The target is a putative transcriptional regulator of the XRE family from Cyanophyceae.

Target sequence: MIKNNIKSLMEAQGLTRYRLWKDTKLNRETAYRLYDDPDYIPSKSVMECLWKTYRWQPAQYIFCIPEELTQQAV

Starting binder, a nanobody numbered sequentially along its chain: QVQLQESGGGLVQAGGSLRLSCAASGSLSGFFQMGWYRQAPGKEREFVAGISDDGRIFYADSVKGRFTISRDNAKNTVYLQMNSLKPEDTAVYYCAVVFFLRAGGGYPGGGLEYYWGQGTQVTVSS

Here is the predicted structure of the unmutated complex.
Amino acid sequence: MIKNNIKSLMEAQGLTRYRLWKDTKLNRETAYRLYDDPDYIPSKSVMECLWKTYRWQPAQYIFCIPEELTQQAV
Amino acid sequence: QVQLQESGGGLVQAGGSLRLSCAASGSLSGFFQMGWYRQAPGKEREFVAGISDDGRIFYADSVKGRFTISRDNAKNTVYLQMNSLKPEDTAVYYCAVVFFLRAGGGYPGGGLEYYWGQGTQVTVSS
């Protein structure tokens, strides 16, 4: 399973969905989805926007998770 | 493993200043952030300020313009200069190191790993 972990990265840096939206100038639905939806895989252009805005490398928020672990409660 | 030691807390009157320090021992490499979180009585721990390994700085909105984070790379030490202190800044302040891409990559942690100091009390009297 491929997941994004932008939520955890944002929480570590004190960023809200609103702040992400305003800083990146992405459309609101896309910016909020980055935080809200761990199954959302951002496009190349969205990932380049995150780089320009926060210097986040894709490897900090995109990873593969074994399928047997994707059902964990925690 | 990383060990963190905070210092610089204390009692201060409103409008005053304090400077917190946090020294990290152990290995600091790769993608990481050093920073400060705080927890007031009856509240959840909240982010205050952070500085990433590449020097980008983040502040909570409640402290922007009053607090300044800095880092001495040679000493693996982070500082928080707190000016114009208010009673609502009263809390235990925790230094933290966050590693982003730790080996083992397990869900739900998603590669993030936190190391915390023991905390230092900041009390701002009115």

Every structure and every change in binding described here comes from prediction, not from measurement.

The first round applies F58Y+G110F to the starting design, which serves as the parent until a variant outranks it. In the binder, Phe58 of CDR2 rests against the target's Gln13, Leu15 and Tyr54, while Gly110 of CDR3 hydrogen-bonds through its backbone to the target's Asn5. The variant ranks about level with the parent and is not kept. Tyr58 retains only the contact with Gln13, and Phe110 exchanges the hydrogen bond for contact with the target's Ile65. The binder's Tyr107 also reaches the target's Leu69, so new nonpolar contacts may offset the losses.

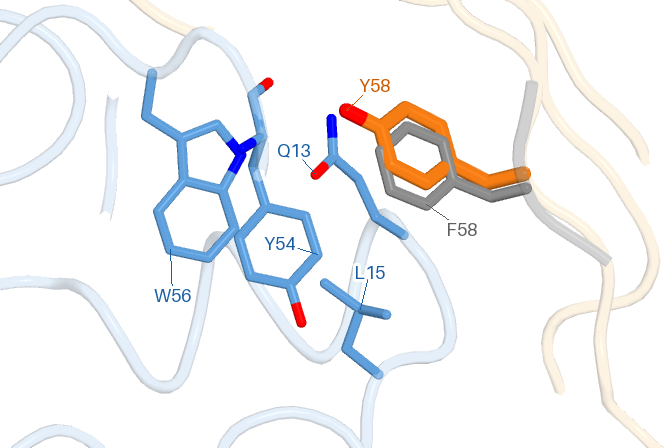
F58Y beside the target's Gln13, Leu15, Tyr54 and Trp56, with the old side chain in gray, the new one in orange and target residues in blue. Throughout, dashed lines are the polar contacts of just the one model drawn; the text counts only contacts that most of the models share.

Round 2 makes the edit Q33T in CDR1, where the binder's Gln33 hydrogen-bonds to the target's Gln13 and to the backbone of its Ala12. The edit is predicted to impair binding and is dropped. The variant cannot be placed reliably on the target. Threonine is also polar, but it is shorter and branches near the backbone, so it probably cannot reach the partners of glutamine.

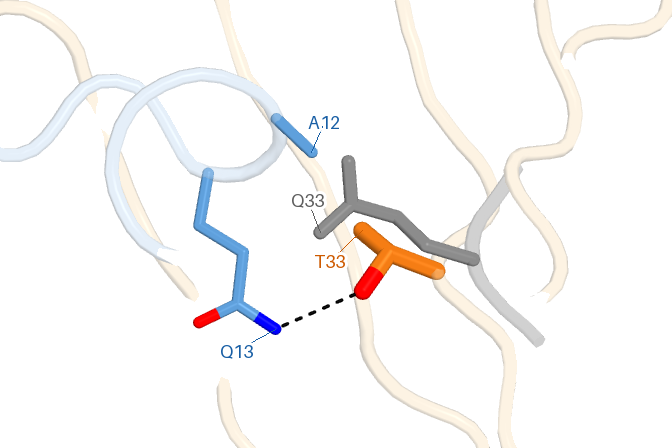
Q33T with the target's Ala12 and Gln13.

In round 3, Y114F removes the hydroxyl from a CDR3 tyrosine that only grazes the target's Ser8, Glu11 and Ala12. The modelled interaction is essentially unchanged, and the parent stays. Phe114 keeps a faint contact with Ala12, and the binder's Phe100 gains one with the target's Gln60. The hydroxyl appears to contribute little.

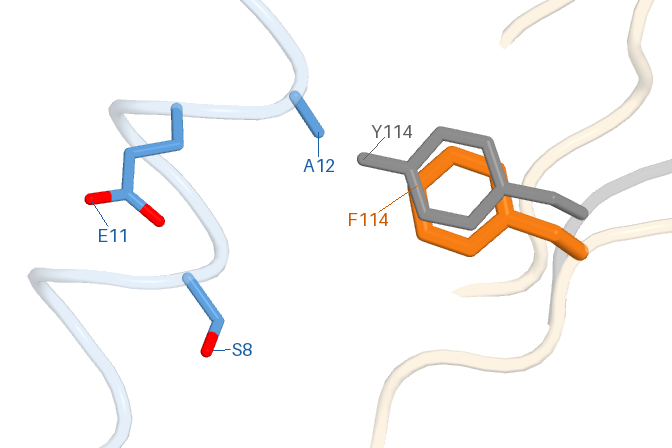
Y114F near the target's Ser8, Glu11 and Ala12.

Round 4 introduces R56K in CDR2. The binder's Arg56 hydrogen-bonds to the target backbone at Thr53 and Tyr54 and lies against the target's Tyr54 and Arg55. The edit is strongly favored by the calculation, and the variant becomes the parent. Lys56 keeps the packing and the bond to Thr53, though not the bond to Tyr54, while the binder's nearby Asp54 now forms a salt bridge with Arg55. Since the charge at position 56 is conserved, shape is the likelier cause. Replacing the broad guanidinium group with a compact amine may give the target's arginine room to pair with the aspartate.

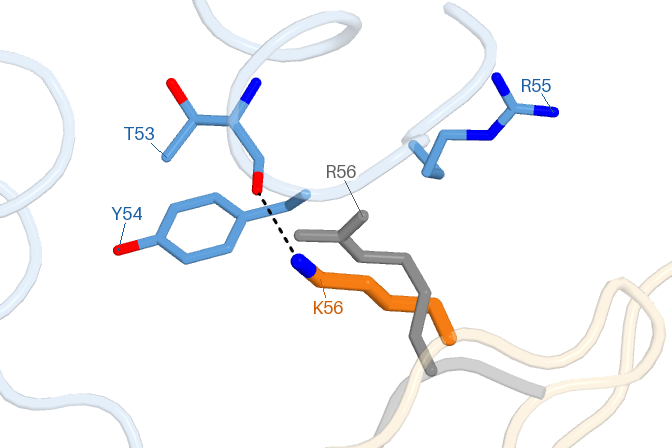
R56K with the target's Thr53, Tyr54 and Arg55.

Round 5 tests F31N, at a CDR1 position where phenylalanine leans on the target's Gln57 and Gln60. Predicted binding stays about the same, so Phe31 remains. Asn31 loses Gln57 but touches Gln60 and hydrogen-bonds to it. An amide is a natural partner for glutamine, and the polar bond plausibly makes up for the smaller contact surface.

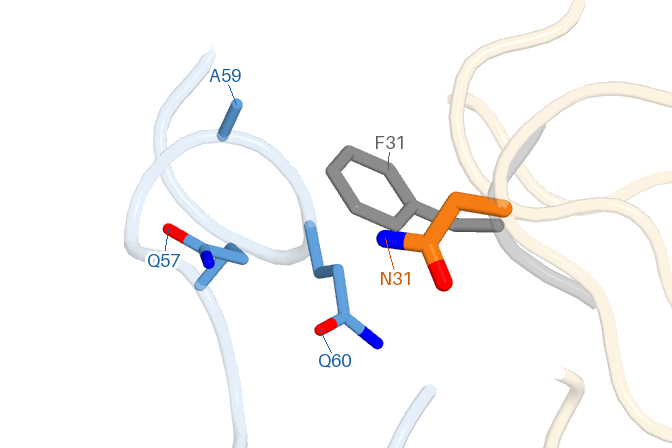
F31N beside the target's Gln57, Ala59 and Gln60.

In round 6, L101A shortens a CDR3 leucine that makes only glancing contact with the target's Ala59 and Gln60 in the parent. The edit is predicted to improve binding and is carried forward with R56K. Despite its smaller size, Ala101 sits against Gln60. The leucine may have been too bulky to settle here, whereas a methyl group could let the loop approach more closely.

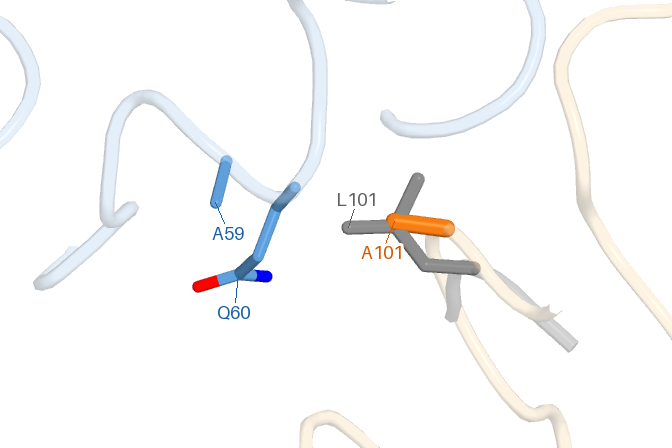
L101A with the target's Ala59 and Gln60.

Round 7 makes the edit G110S at the CDR3 glycine whose backbone bonds to the target's Asn5. The calculation has no clear preference, and the parent is retained. Ser110 has no persistent partner, and contacts also lapse between the binder's Ala101 and the target's Gln60 and between the binder's Tyr107 and the target's Phe63. The contacts do not explain why these losses cost so little.

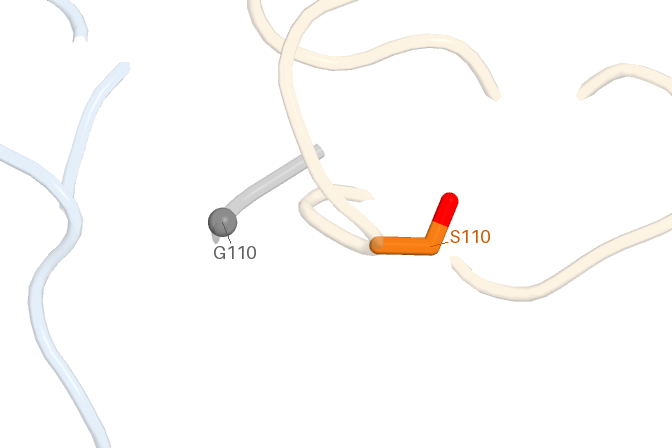
G110S, with the old binder laid onto the new pose and no target residue near enough to be drawn.

Round 8 applies D54T to the CDR2 aspartate that forms the salt bridge with the target's Arg55. The modelled interaction gets weaker, and Asp54 stays. Thr54 still touches Arg55 but has no charge to offer it. The binder's Tyr107 shifts from the target's Phe63 to its Lys3 and Pro38, and the binder's Ala101 leaves the target's Gln60. The loss of the charge pair is the simplest explanation, and it supports the reading of round 4.

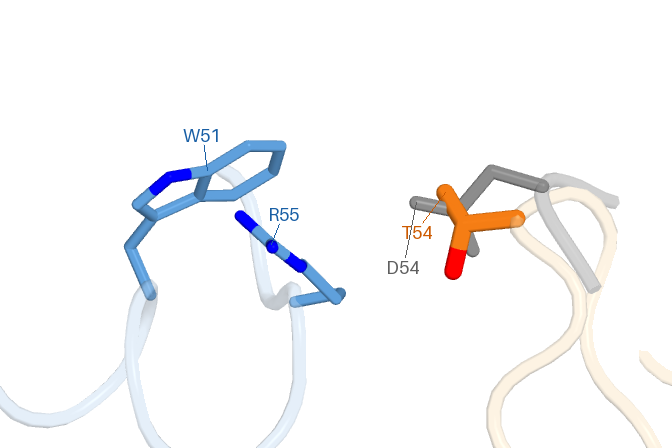
D54T near the target's Trp51 and Arg55.

Round 9 combines two edits, F31L+G110S. In the parent, Phe31 lies across the target's Gln57, Ala59 and Gln60, and Gly110 has its backbone bond to the target's Asn5. The variant ranks higher, and both edits pass into the new parent. Leu31 keeps the partners of phenylalanine, Ser110 only brushes the target's Asn5 and Ser8, and the binder's Ala101 loses its contact with Gln60. G110S alone was neutral on the same parent, so the gain seems to require Leu31, either by itself or together with the serine. A smaller, more flexible nonpolar side chain may fit this patch more comfortably, although the contacts show no obvious advantage.

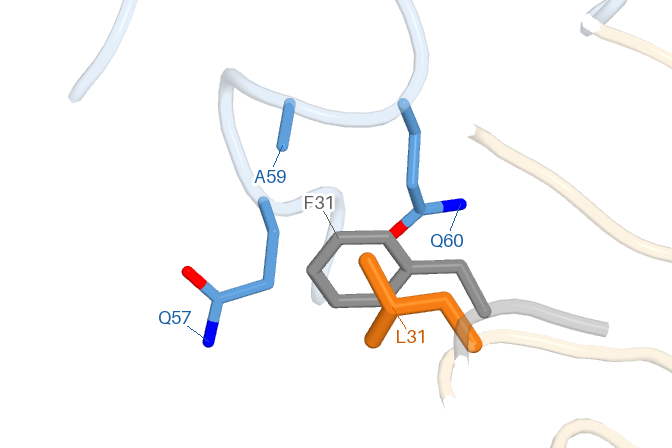
F31L with the target's Gln57, Ala59 and Gln60.

In round 10, V98N replaces a valine near the start of CDR3 that has only marginal contact with the target's Ala12. The edit is strongly disfavored by the calculation and is discarded. No dependable model of the complex emerges. So slight a contact hardly accounts for the result, and the nonpolar, branched valine may instead support the base of the loop in a way that asparagine cannot.

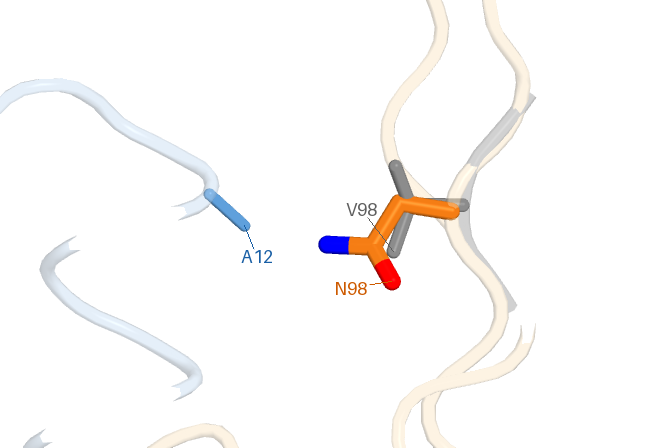
V98N near the target's Ala12, with the variant laid onto the parent's pose.

Round 11 tests A101W in CDR3, where the parent's alanine now rests on the target's Ala59. The variant ranks far lower, and Ala101 is kept. For all its surface, Trp101 scarcely reaches Ala59, and a new contact between the binder's Pro108 and the target's Phe63 does not compensate. Taken with round 6, this suggests that the site has little room for a large side chain.

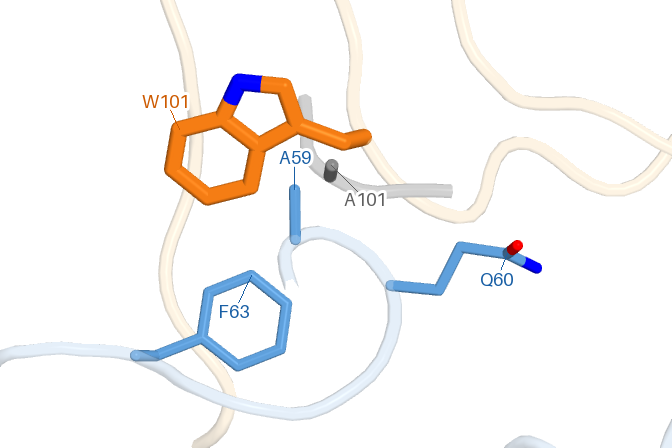
A101W beside the target's Ala59, Gln60 and Phe63.

Round 12 makes the edit Y114A, at the CDR3 tyrosine that lightly touches the target's Ser8 and Ala12. It is predicted to impair binding severely and is not adopted. The position of the variant on the target is uncertain. Because phenylalanine was tolerated here, the ring seems to be the important part, perhaps as a support for the conformation of CDR3 more than as a direct contact.

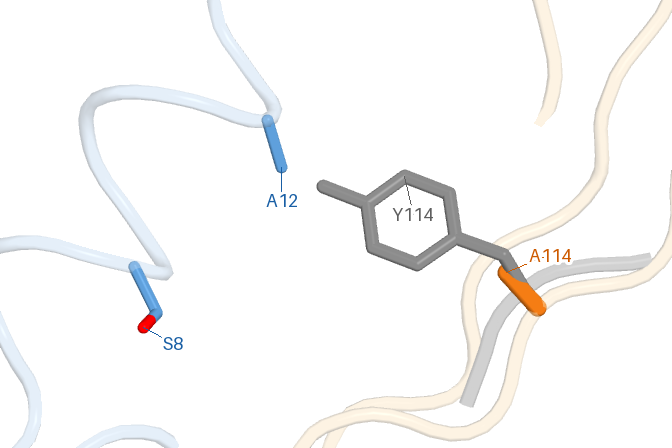
Y114A with the target's Ser8 and Ala12, the variant being superimposed on the parent's pose.

In round 13, L31Y changes the CDR1 leucine that covers the target's Gln57, Ala59 and Gln60. The modelled interaction weakens, so the parent stands. Tyr31 finds no lasting contact, and its neighbor Phe32 instead meets the target's Leu9, Gln13 and Gln60. In CDR3, Phe100 loses the target's Leu9 and Tyr107 loses the target's Ile65. Phenylalanine could occupy this site, so the added length and polarity of the hydroxyl may be what prompts the rearrangement.

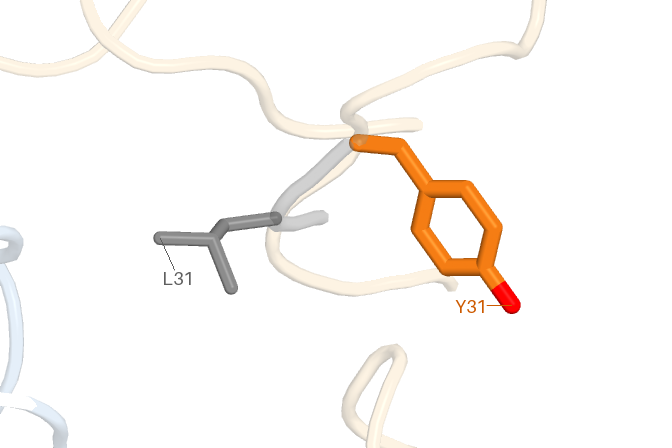
L31Y, with the old binder superimposed on the new pose and no target residue within drawing distance.

Round 14 applies L31Q+G109N. The binder's Leu31 again starts against the target's Gln57, Ala59 and Gln60, whereas Gly109 in CDR3 has no regular partner. The pair is disfavored by the calculation, and neither edit is kept. Gln31 touches both target glutamines but loses Ala59, and Asn109 skims the target's Ser8. The cost could come from poorer nonpolar packing at position 31 or from the loss of a flexible glycine, and this round cannot separate the two.

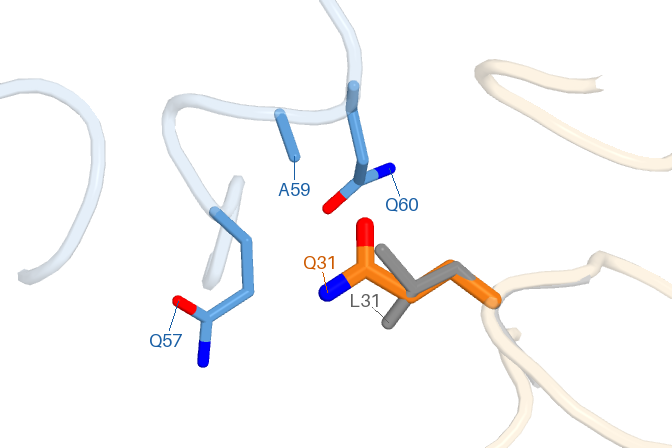
L31Q with the target's Gln57, Ala59 and Gln60.

Round 15 introduces F58V at the CDR2 phenylalanine that spans the target's Gln13, Leu15 and Tyr54. The modelled interaction gets much weaker, and Phe58 stays. The prediction does not settle on a trustworthy arrangement of the two proteins. Valine is nonpolar too, but probably too short to cover the surface that the ring bridges.

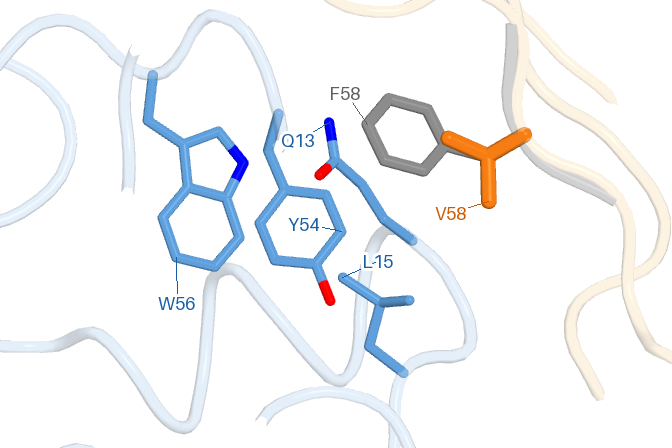
F58V laid onto the parent's pose, beside the target's Gln13, Leu15, Tyr54 and Trp56.

Round 16 tests Q33T+A101R. In the parent, Gln33 of CDR1 hydrogen-bonds to the target's Gln13 and Ala12 backbone, and Ala101 of CDR3 contacts the target's Ala59. The variant ranks far below the parent and is set aside. Its placement is too uncertain for new contacts to be assigned. Q33T was already unfavorable on an earlier parent, and a long, charged arginine may add crowding at position 101, but its share is unknown because it was not tried alone.

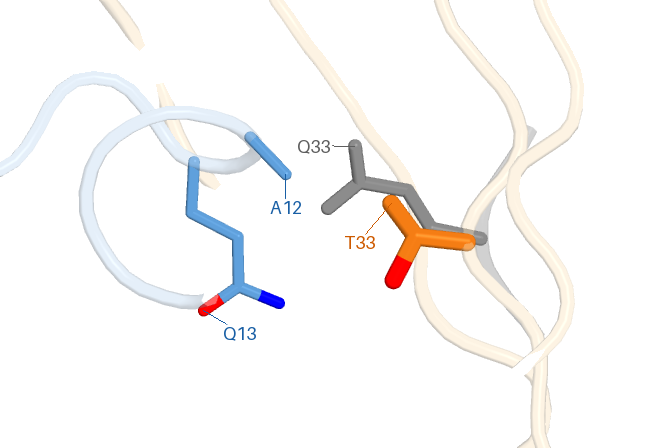
Q33T with the target's Ala12 and Gln13, the variant being laid onto the parent's pose.

In round 17, G111Y adds a ring at a CDR3 glycine that makes only faint contact with the target's Asn5 and Phe63. The ranking hardly moves, and the parent is unchanged. Tyr111 lies against Phe63, but Lys64 of the binder's framework now comes close to the target's Arg19. Repulsion between these positive charges may cancel any benefit from the aromatic contact.

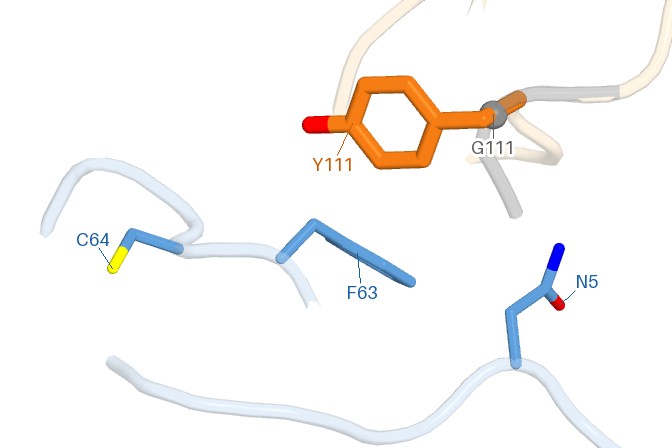
G111Y near the target's Asn5, Phe63 and Cys64.

Round 18 makes the edit F58L, again at the CDR2 ring that meets the target's Gln13, Leu15 and Tyr54. The edit is predicted to impair binding greatly and is rejected. As with valine, no reliable bound arrangement is found. Tyrosine was tolerated here, albeit alongside G110F, whereas both aliphatic replacements fare badly. The site therefore seems to need the size or flat face of an aromatic ring, beyond hydrophobicity alone.

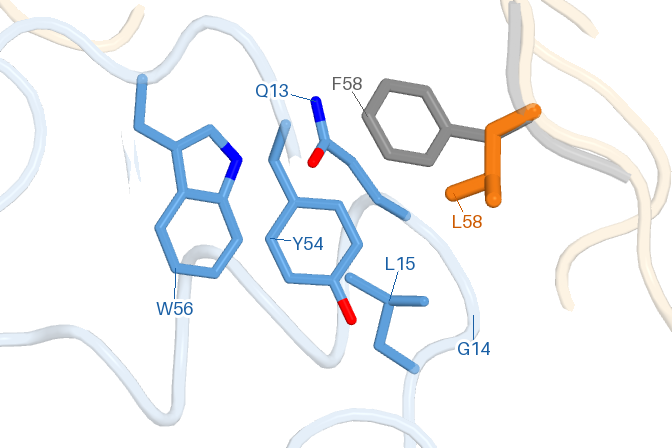
F58L superimposed on the parent's pose, with the target's Gln13, Gly14, Leu15, Tyr54 and Trp56.

Round 19 applies S110L+L112H in CDR3, where Ser110 brushes the target's Asn5 and Ser8 and Leu112 rests on that same Ser8. The variant ranks lower and is not kept. Leu110 makes a backbone hydrogen bond to Asn5 and contacts the target's Phe63 and Ile65, while His112 lies against the target's Ser8 and Leu9 and bonds to the backbone of Leu9. These richer contacts do not explain the outcome. Burying a polar histidine or straining the loop could outweigh them, but neither edit can be singled out.

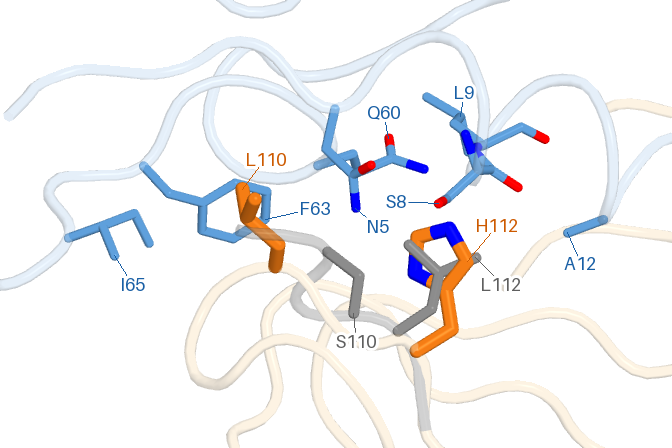
S110L+L112H among the target's Asn5, Ser8, Leu9, Ala12, Gln60, Phe63 and Ile65.

The best design overall is the parent established in round 9. It carries F31L+R56K+L101A+G110S, ranks far higher than the starting nanobody, and has a confidently predicted interface.

Final sequence: QVQLQESGGGLVQAGGSLRLSCAASGSLSGLFQMGWYRQAPGKEREFVAGISDDGKIFYADSVKGRFTISRDNAKNTVYLQMNSLKPEDTAVYYCAVVFFARAGGGYPGSGLEYYWGQGTQVTVSS

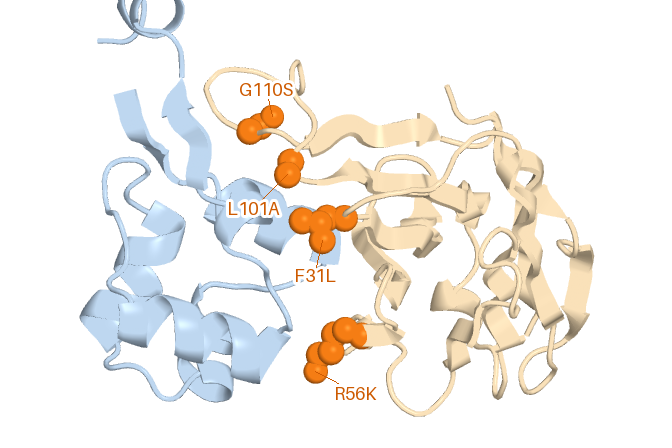
The whole final complex, with the target in pale blue, the binder in pale orange and the side chains that differ from the start as orange spheres.

Against this target, the predictions favor a binder that engages both the stretch from Ala12 to Leu15 and the stretch from Thr53 to Gln60. At the first, the binder's Gln33 supplies a long polar side chain for hydrogen bonding, and an aromatic ring at binder position 58 reaches across to the target's Tyr54. The framework residues Tyr37 and Phe47 add a hydrogen bond to the target backbone and packing, respectively, although neither was varied. At the second stretch, the favored binder has lysine at 56, bonded to the target backbone, and aspartate at 54, paired with the target's Arg55. Near the target's Ala59 and Gln60, modest size is preferred, with alanine at binder position 101 and leucine at 31, the latter tested only together with Ser110. Phe100, Tyr107 and Leu112 of CDR3 complete the packing.

The calculations disfavor shortening the binder's Gln33 to threonine, removing the charge at 54, making position 58 aliphatic, and placing a bulky residue at 101 or tyrosine at 31. They also favor keeping Val98 and a ring at 114, even though these binder residues scarcely meet the target. Larger side chains at binder positions 109 to 111 bring no clear predicted gain of their own, so added contact there should not be taken as evidence of a better design.